The binder covers a largely helical surface of the tellurite resistance protein TerB from Palleronia, where exposed leucines, alanines and a phenylalanine lie among acidic side chains. It is a minibinder of 88 residues, with four helices and a long loop between the third and fourth. What is described here as a structure, an outcome or an effect on binding is a computer prediction, not a measurement.

Target sequence: MRREIFAEAQPAPQPQRGGAPVGRMHELPEMELAAIVFLRAWCGDAGERQMIRRDLHSVLNPRDALLAEQRFATLIRLVLAQARSPIMHHHLDCACYGGHESAFAQMIAATAGRDRDEALLFAATLVVGPAAHEAVLQAEDLAPAFLALARAGRAEPVPQGATRH

Starting binder: SDFELLLARANPREIVELLEERFSGRRSPRDRRFLEFFVRFLLGGSSFSRFADPRFFPSSSRRFSRSSGSSSFFARILRELREEERRQ

Modelled complex:
Amino acid sequence: MRREIFAEAQPAPQPQRGGAPVGRMHELPEMELAAIVFLRAWCGDAGERQMIRRDLHSVLNPRDALLAEQRFATLIRLVLAQARSPIMHHHLDCACYGGHESAFAQMIAATAGRDRDEALLFAATLVVGPAAHEAVLQAEDLAPAFLALARAGRAEPVPQGATRH
Amino acid sequence: SDFELLLARANPREIVELLEERFSGRRSPRDRRFLEFFVRFLLGGSSFSRFADPRFFPSSSRRFSRSSGSSSFFARILRELREEERRQ
């Protein structure tokens, strides 16, 4: 999946707007960082997608890990299919994040904070308006997995199904 | 809900207005940067996308390759990003 090559060979010096950097990765809350890392890795090769699967299994029971993977794949497919413009993401090891990555991560984080209107607003910056609701529904179902990943990143890999809010 | 219907019909300028209203009472540097990005994304151009690979990420020892299934990939990335920040 080549983001800029498939989008176009920019015939004029037109910027790649969705990839424009808006911050540095180390500044992000762990949940948002996890969402961006997973977005980057999912769009990478099969080995990177396998690392996502292993992470989910390390913090969730096998059934919930499988469901989380399926829902993440569904969310990514929905976003790519309904995007207002080609989704741009940085390389997996890039220390900055772009605006599309920020919108994706903040949509998910807003569902975890139970602020559905904010999640819808961020979704609408990524996808056409009619698709924002479905994107948020998928993100809501994923929030427990990303909460579990964030906790594991801080030093405590607690399965999401055992987590209290 | 009414907000879902509003967003389903909203054009890009209406989305900008909703973002401005949402962020106005709690402005943070991050909210401002996102709003500026979104305005540029919908209403104008930006010349920065080809520099999505900033100079802060190059660590000669950084590796995000596949690892054993027993260690968290995300936790390893967090550790490496924190180590790179300390070096810079």
């Amino acid at each position: 999946m080549r983001r800029e090559i498939f989008a176009e060979a920019q015939p004029a010096p037109q910027p790649q707007r969705g990839g424009a950097p808006v911050g540095r990765m180390h500044e992000l809350p762990e949940m948002e960082l996890a969402a961006i890392v997973f977005l980057r890795a999912w769009c990478g090769d099969a080995g990177e997608r396998q690392m996502i699967r292993r992470d989910l299994h390390s913090v969730l029971n096998p059934r919930d890990a499988l469901l989380a993977e399926q829902r993440f794949a569904t969310l990514i497919r929905l976003v790519l299919a309904q995007a207002r413009s080609p989704i741009m993401h940085h390389h997996l090891d890039c220390a900055c994040y772009g605006g599309h990555e920020s919108a994706f991560a903040q949509m998910i984080a807003a569902t975890a904070g139970r602020d559905r209107d904010e999640a819808l607003l961020f979704a609408a910056t990524l996808v056409v308006g009619p698709a924002a609701h479905e994107a948020v529904l998928q993100a809501e179902d994923l929030a427990p997995a990303f909460l579990a990943l964030a906790r594991a990143g801080r030093a405590e890999p607690v399965p999401q199904g055992a987590t209290r809010h | 809900s009414d907000f879902e219907l509003l967003l389903a019909r909203a054009n890009p300028r209406e989305i900008v207005e909703l973002l401005e209203e949402r962020f106005s009472g709690r402005r943070s540097p991050r909210d401002r940067r996102f709003l500026e990005f979104f305005v540029r994304f919908l209403l104008g151009g930006s010349s920065f996308s080809r520099f999505a690979d900033p100079r802060f990420f190059p660590s000669s020892s950084r590796r995000f390759s596949r690892s054993s299934g027993s260690s968290s990939f995300f936790a390893r990335i967090l550790r490496e990003l924190r180590e790179e920040e300390r070096r810079q």

Each mutant alters the binder and is compared with the incumbent, the best design so far.

The first mutant has alanine in place of Glu4, lysine in place of Ser72 and alanine in place of Leu81. Glu4, in helix 1, lies against target Leu120 and hydrogen-bonds to His133. Loop residue Ser72 grazes target Asp55, and Leu81, in helix 4, rests on Met25 and Leu33. The mutant is superior by the score and becomes the incumbent, with all three mutations carried forward. As the binder shifts, Ala4 keeps both neighbours without the hydrogen bond, Lys72 reaches target Ser58, and Ala81 meets His26. Which mutation helps is unresolved.

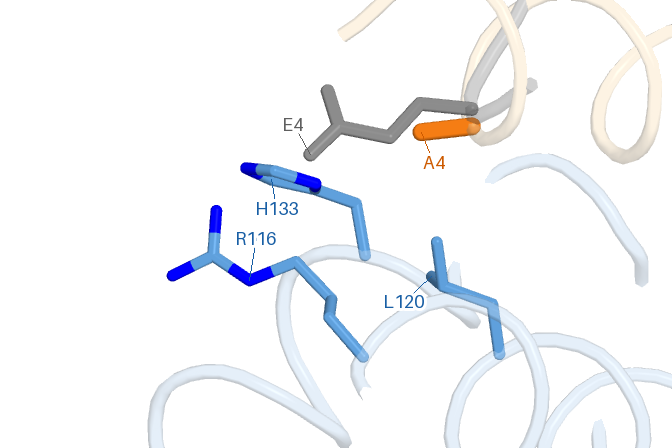
Alanine in place of Glu4 near target Arg116, Leu120 and His133, with the old side chain gray, the new one orange and target residues blue. Dashes in these pictures mark polar contacts in a single prediction; a bond that most other predictions lack is treated as absent in the text.

Next come leucine in place of Ile15, arginine in place of Phe73 and leucine in place of Phe74. Ile15 touches target Ala124. The two helix 4 rings cover a patch including target Leu33, Val37, Met51 and Leu149, and their backbones hydrogen-bond to Asp55. The score is essentially level, so the incumbent stays. Leu15 still touches Ala124, but Arg73 and Leu74 find no lasting partner. This patch may matter less than its size suggests.

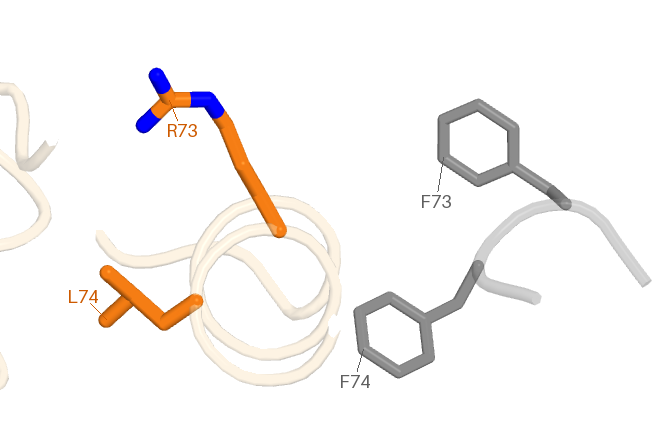
Arginine in place of Phe73 and leucine in place of Phe74, with the old binder overlaid on the new pose and no target residue near enough to draw.

Glutamate in place of Ser47 and tryptophan in place of Phe48 alter two loop residues that have no regular contact with the target. The result is far inferior by the score, and the binder cannot be placed reliably. No lost side-chain contact explains this; perhaps the added charge or bulk disturbs the loop.

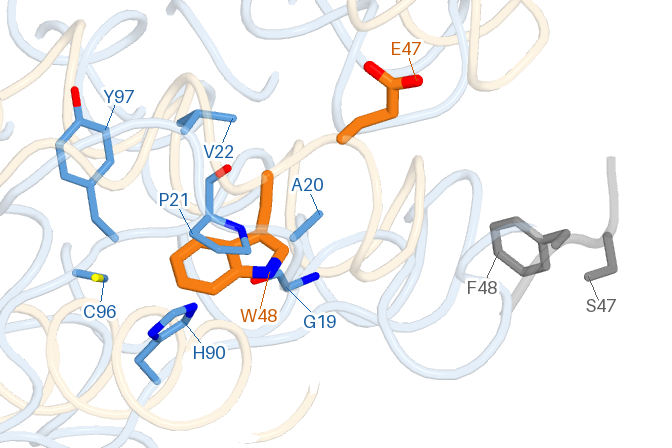
Glutamate in place of Ser47 and tryptophan in place of Phe48, overlaid on the incumbent's pose near target Pro21, Val22, His90 and Tyr97.

Another mutant carries methionine in place of Phe37, glutamine in place of Arg62 and serine in place of Glu85. Phe37, in helix 3, spans target Gly18, Ala20, Val22 and Gly99. Arg62 has no steady partner, and Glu85 leans on target His26. By the score, this is greatly inferior. Met37 retains only Gly99, Gln62 stays unengaged and Ser85 just brushes His26. Glycines leave backbone exposed, and a flat ring plausibly covers it better than a flexible chain does.

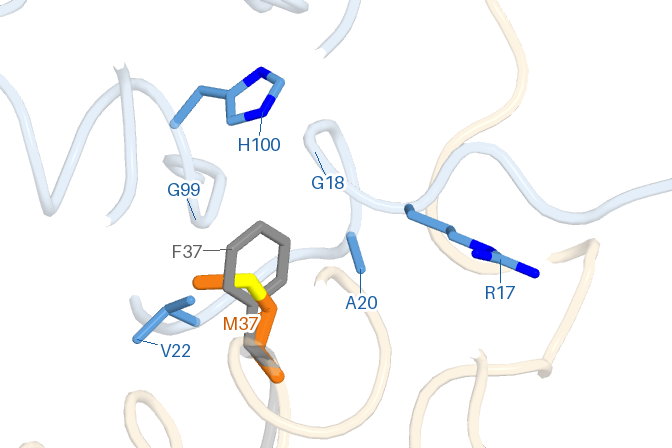
Methionine in place of Phe37, with target Gly18, Ala20, Val22 and Gly99.

Now take alanine in place of Arg33, aspartate in place of Arg55 and asparagine in place of Arg63. These arginines only skim target Val22, Met88 and Asp45, respectively. The mutant proves inferior by the score. Ala33 sits against Val22, Asp55 of the binder grazes target His91, and Asn63 has no stable contact. Losing so much positive charge may be unhelpful near the target's acidic residues, though the pose also moves.

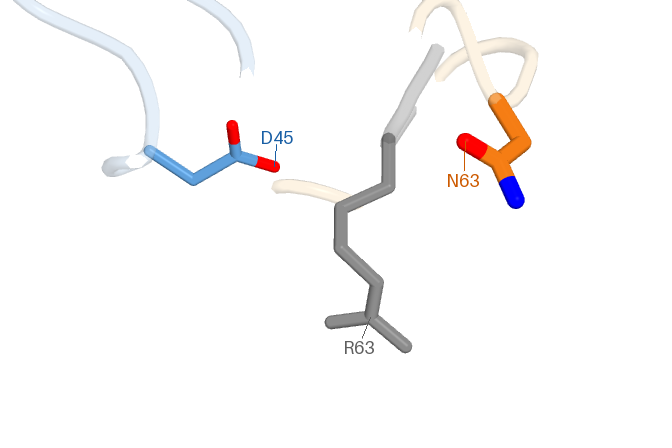
Asparagine in place of Arg63, beside target Asp45.

With glutamate in place of Pro12 and lysine in place of Arg62, the mutations fall on a helix 2 residue that scarcely reaches target Arg84 and a loop residue without a steady partner. The pair is inferior by the score, and by a wide margin. No dependable pose emerges, and the contacts offer no explanation.

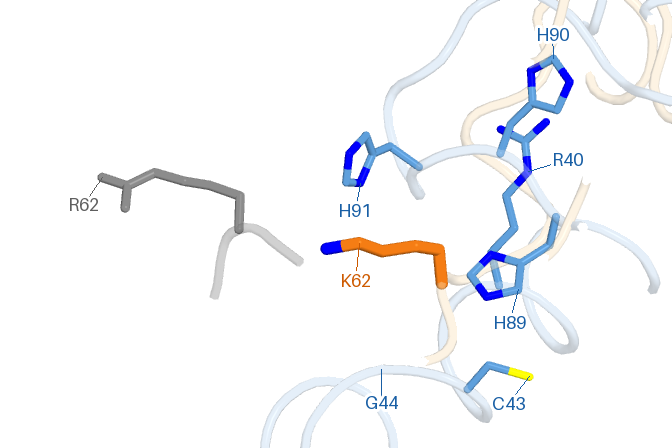
Lysine in place of Arg62, overlaid on the incumbent's pose near target Arg40, Cys43 and His90.

Consider tyrosine in place of Phe56 with glutamine in place of Phe73. The loop's Phe56 has no consistent contact, while Phe73 lies on target Val37, Met51, Asp55 and Leu92. This mutant is much inferior by the score, with no trustworthy placement. Since an earlier mutant tolerates arginine at 73, losing that ring is an insufficient explanation.

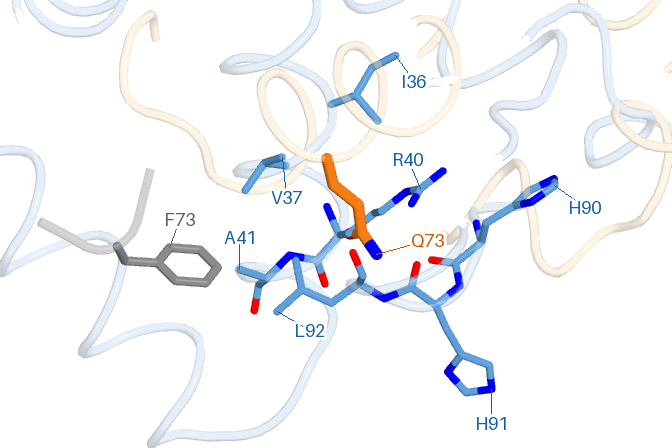
Glutamine in place of Phe73, overlaid on the incumbent's pose near target Val37, Arg40 and Leu92.

Methionine in place of Phe3 comes together with lysine in place of Gly44. Phe3, in helix 1, packs against target Asp117, Leu120 and Leu121; Gly44 is a loop residue with no firm contact. The incumbent remains superior by the score. Met3 keeps the same neighbours and Lys44 gains none, while binder Phe34 slips off target Thr125. Methionine may fill the site less well, or the loop may need glycine's flexibility.

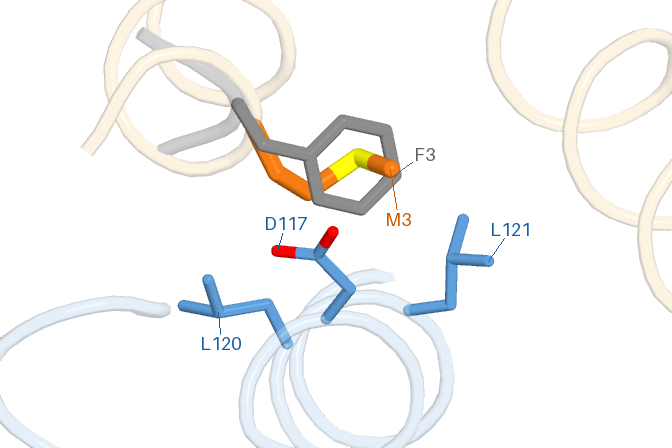
Methionine in place of Phe3, against target Asp117, Leu120 and Leu121.

The next mutant has isoleucine in place of Phe56 and aspartate in place of Phe57. Of these loop rings, only Phe57 holds steady contacts, with target Gly19, His89 and His90. The score hardly changes, and the incumbent is kept. Ile56 now meets target Pro21 and Cys96, while Asp57 barely reaches Cys96. One position's gain may offset its neighbour's loss.

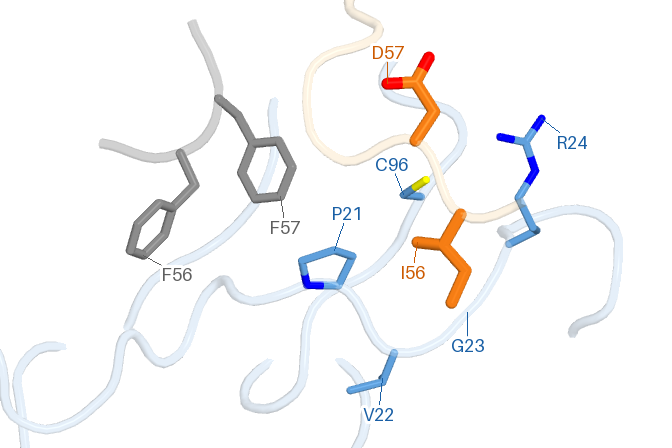
Isoleucine in place of Phe56 and aspartate in place of Phe57 near target Pro21 and Cys96, with the old binder overlaid on the new pose.

Tyrosine in place of Phe3 and serine in place of Leu18 change two residues that share target Leu121, with Phe3 also touching Asp117 and Leu120. The score marks this mutant as far inferior, and its position on the target is uncertain. Both mutations bring a hydroxyl toward a leucine patch, and serine also removes bulk, so poorer hydrophobic packing is a likely cause.

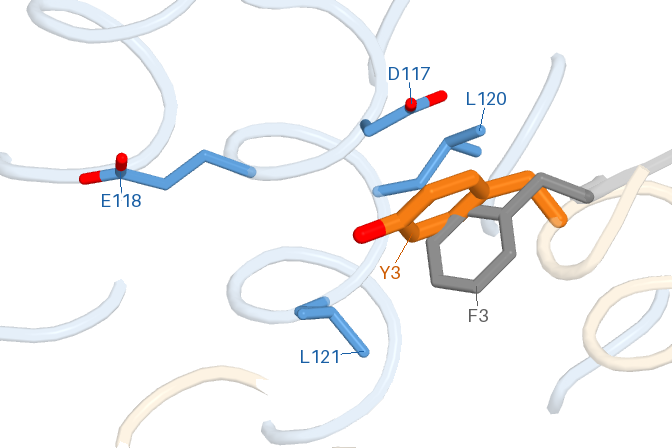
Tyrosine in place of Phe3, with target Asp117, Glu118, Leu120 and Leu121.

Then come glutamate in place of Leu19, glutamine in place of Ser49 and arginine in place of Phe74. Leu19, in helix 2, rests on target Leu121, Ser49 has no steady partner, and Phe74 covers target Leu33, Ala34 and Leu149. The combination is markedly inferior by the score and yields no convincing pose. Charges now replace two nonpolar contacts, and either could be costly to bury. That reading fits the earlier tolerance of leucine at 74.

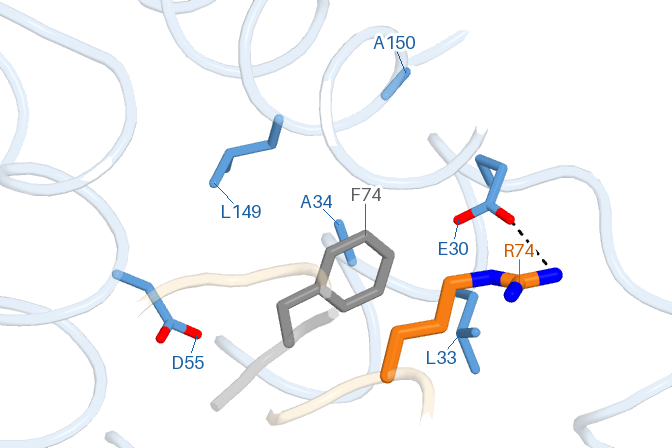
Arginine in place of Phe74, near target Leu33, Ala34, Asp55 and Leu149.

A further mutant uses isoleucine in place of Ala8, serine in place of Lys72 and alanine in place of Glu85. Ala8 lightly touches target Gly129 and Pro130, Lys72 contacts Ser58, and Glu85 contacts His26. By the score it is far inferior, and no reliable complex is predicted. Isoleucine might crowd helix 1, or helix 4 might miss Glu85. Serine at 72 restores the starting residue, but its effect cannot be separated.

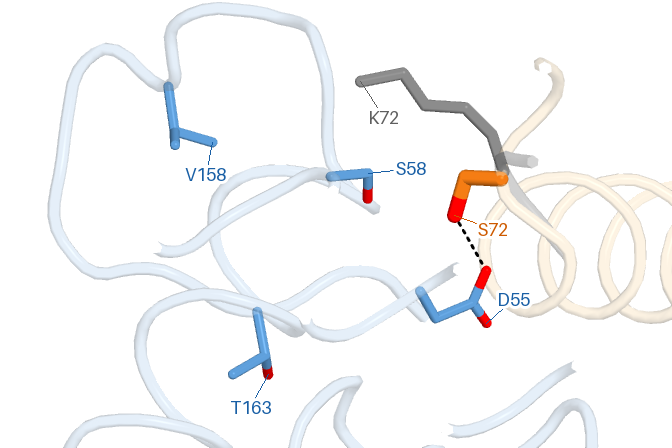
Serine in place of Lys72, near target Asp55 and Ser58.

Now consider tryptophan in place of Phe38 and alanine in place of Arg55. Phe38, in helix 3, touches only target Thr125, and Arg55 grazes Met88 from the loop. This mutant is superior by the score, so both mutations pass into the new incumbent. Trp38 contacts target Gly99, His100, Ala103, Thr125 and Leu126, and hydrogen-bonds to the Gly99 backbone; Ala55 has no steady contact. The larger indole, with its NH donor, probably fills spare room, although neither mutation is tested alone.

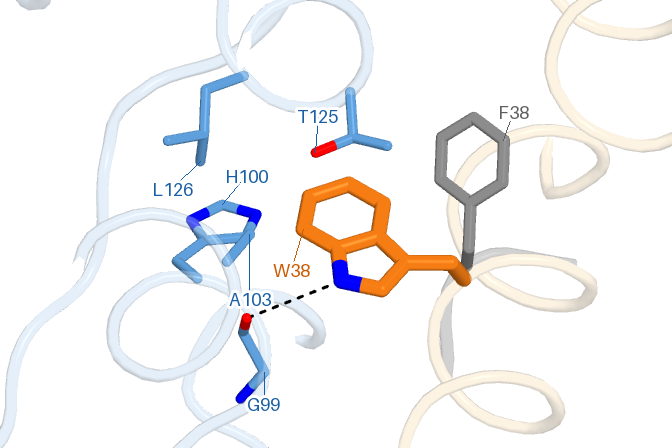
Tryptophan in place of Phe38, among target Gly99, His100, Ala103, Thr125 and Leu126.

Tryptophan in place of Phe41 is paired with tryptophan in place of Phe57. Phe41, in helix 3, lies against target Arg17, Gly18, Ser85 and His100, and Phe57 now rests on Pro21. The outcome is greatly inferior by the score. Trp41 keeps its neighbours and adds a hydrogen bond to Ser85, but Trp57 loses its footing, and binder Phe34, Phe37 and Phe73 each give up a contact. The extra bulk may displace the binder at a cost the new bond cannot repay.

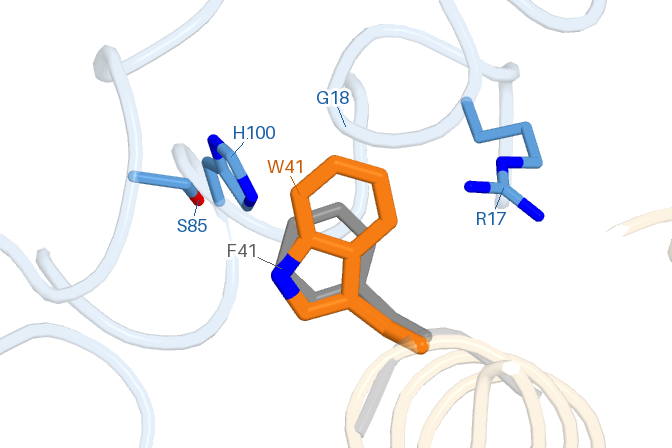
Tryptophan in place of Phe41, with target Arg17, Gly18, Ser85 and His100.

Tryptophan in place of Phe48 returns, this time with alanine in place of Arg66. Neither original loop residue has a steady target contact in the incumbent. The mutant is much inferior by the score and has no dependable pose. Both mutants containing Trp48 behave this way, which casts suspicion on it without isolating it.

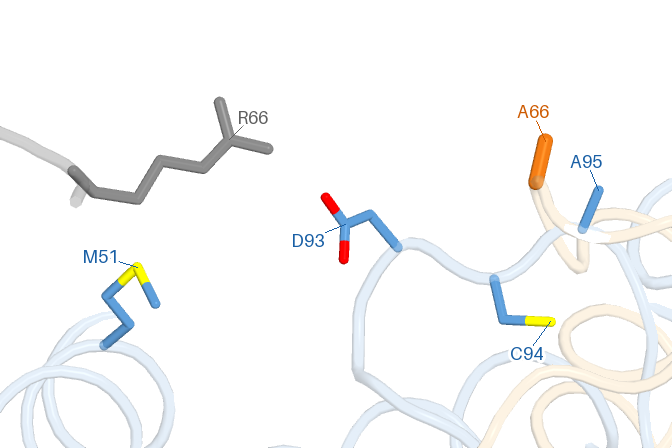
Alanine in place of Arg66, overlaid on the incumbent's pose near target Met51, Asp93 and Cys94.

The best design therefore carries Ala4, Trp38, Ala55, Lys72 and Ala81. It is far superior to the start by the score, and its interface is predicted with confidence.

Final binder: SDFALLLARANPREIVELLEERFSGRRSPRDRRFLEFWVRFLLGGSSFSRFADPAFFPSSSRRFSRSSGSSKFFARILREAREEERRQ

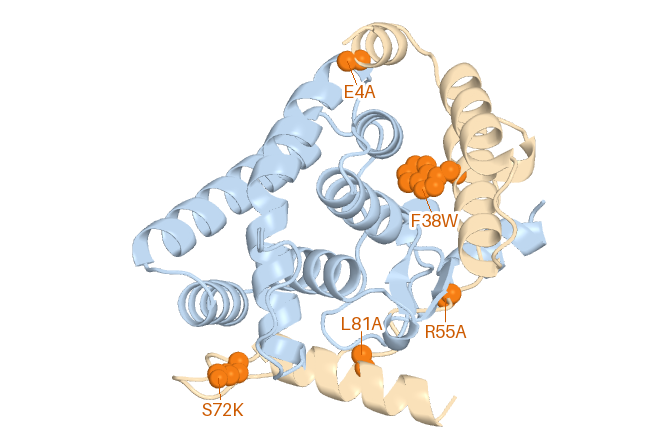
The final complex, with the target pale blue, the binder pale orange and side chains that differ from the start as orange spheres.

The predictions favor an aromatic face on helix 3: Phe34 against target Ala103 and Phe122, Phe37 over Gly18 and Val22, Trp38 reaching the Gly99 backbone, and Phe41 beside His100. They also favor nonpolar Phe3, Leu7, Leu18 and Leu19 around target Leu121. At the margins, binder Arg22, Arg26, Arg30 and Arg33 form modelled salt bridges with target Asp115, Glu118, Glu32 and Glu27. Alanine suffices at 4 and 81, and the helix 4 rings at 73 and 74 are replaceable in at least one combination.

Since every mutant combines mutations, the cautions are tentative. The predictions argue against polar or charged groups on the target's leucine patches, methionine for the rings at 3 and 37, shortening Glu85, and tryptophan at 48 or jointly at 41 and 57. Even loop positions without steady target contact should not be assumed free to change.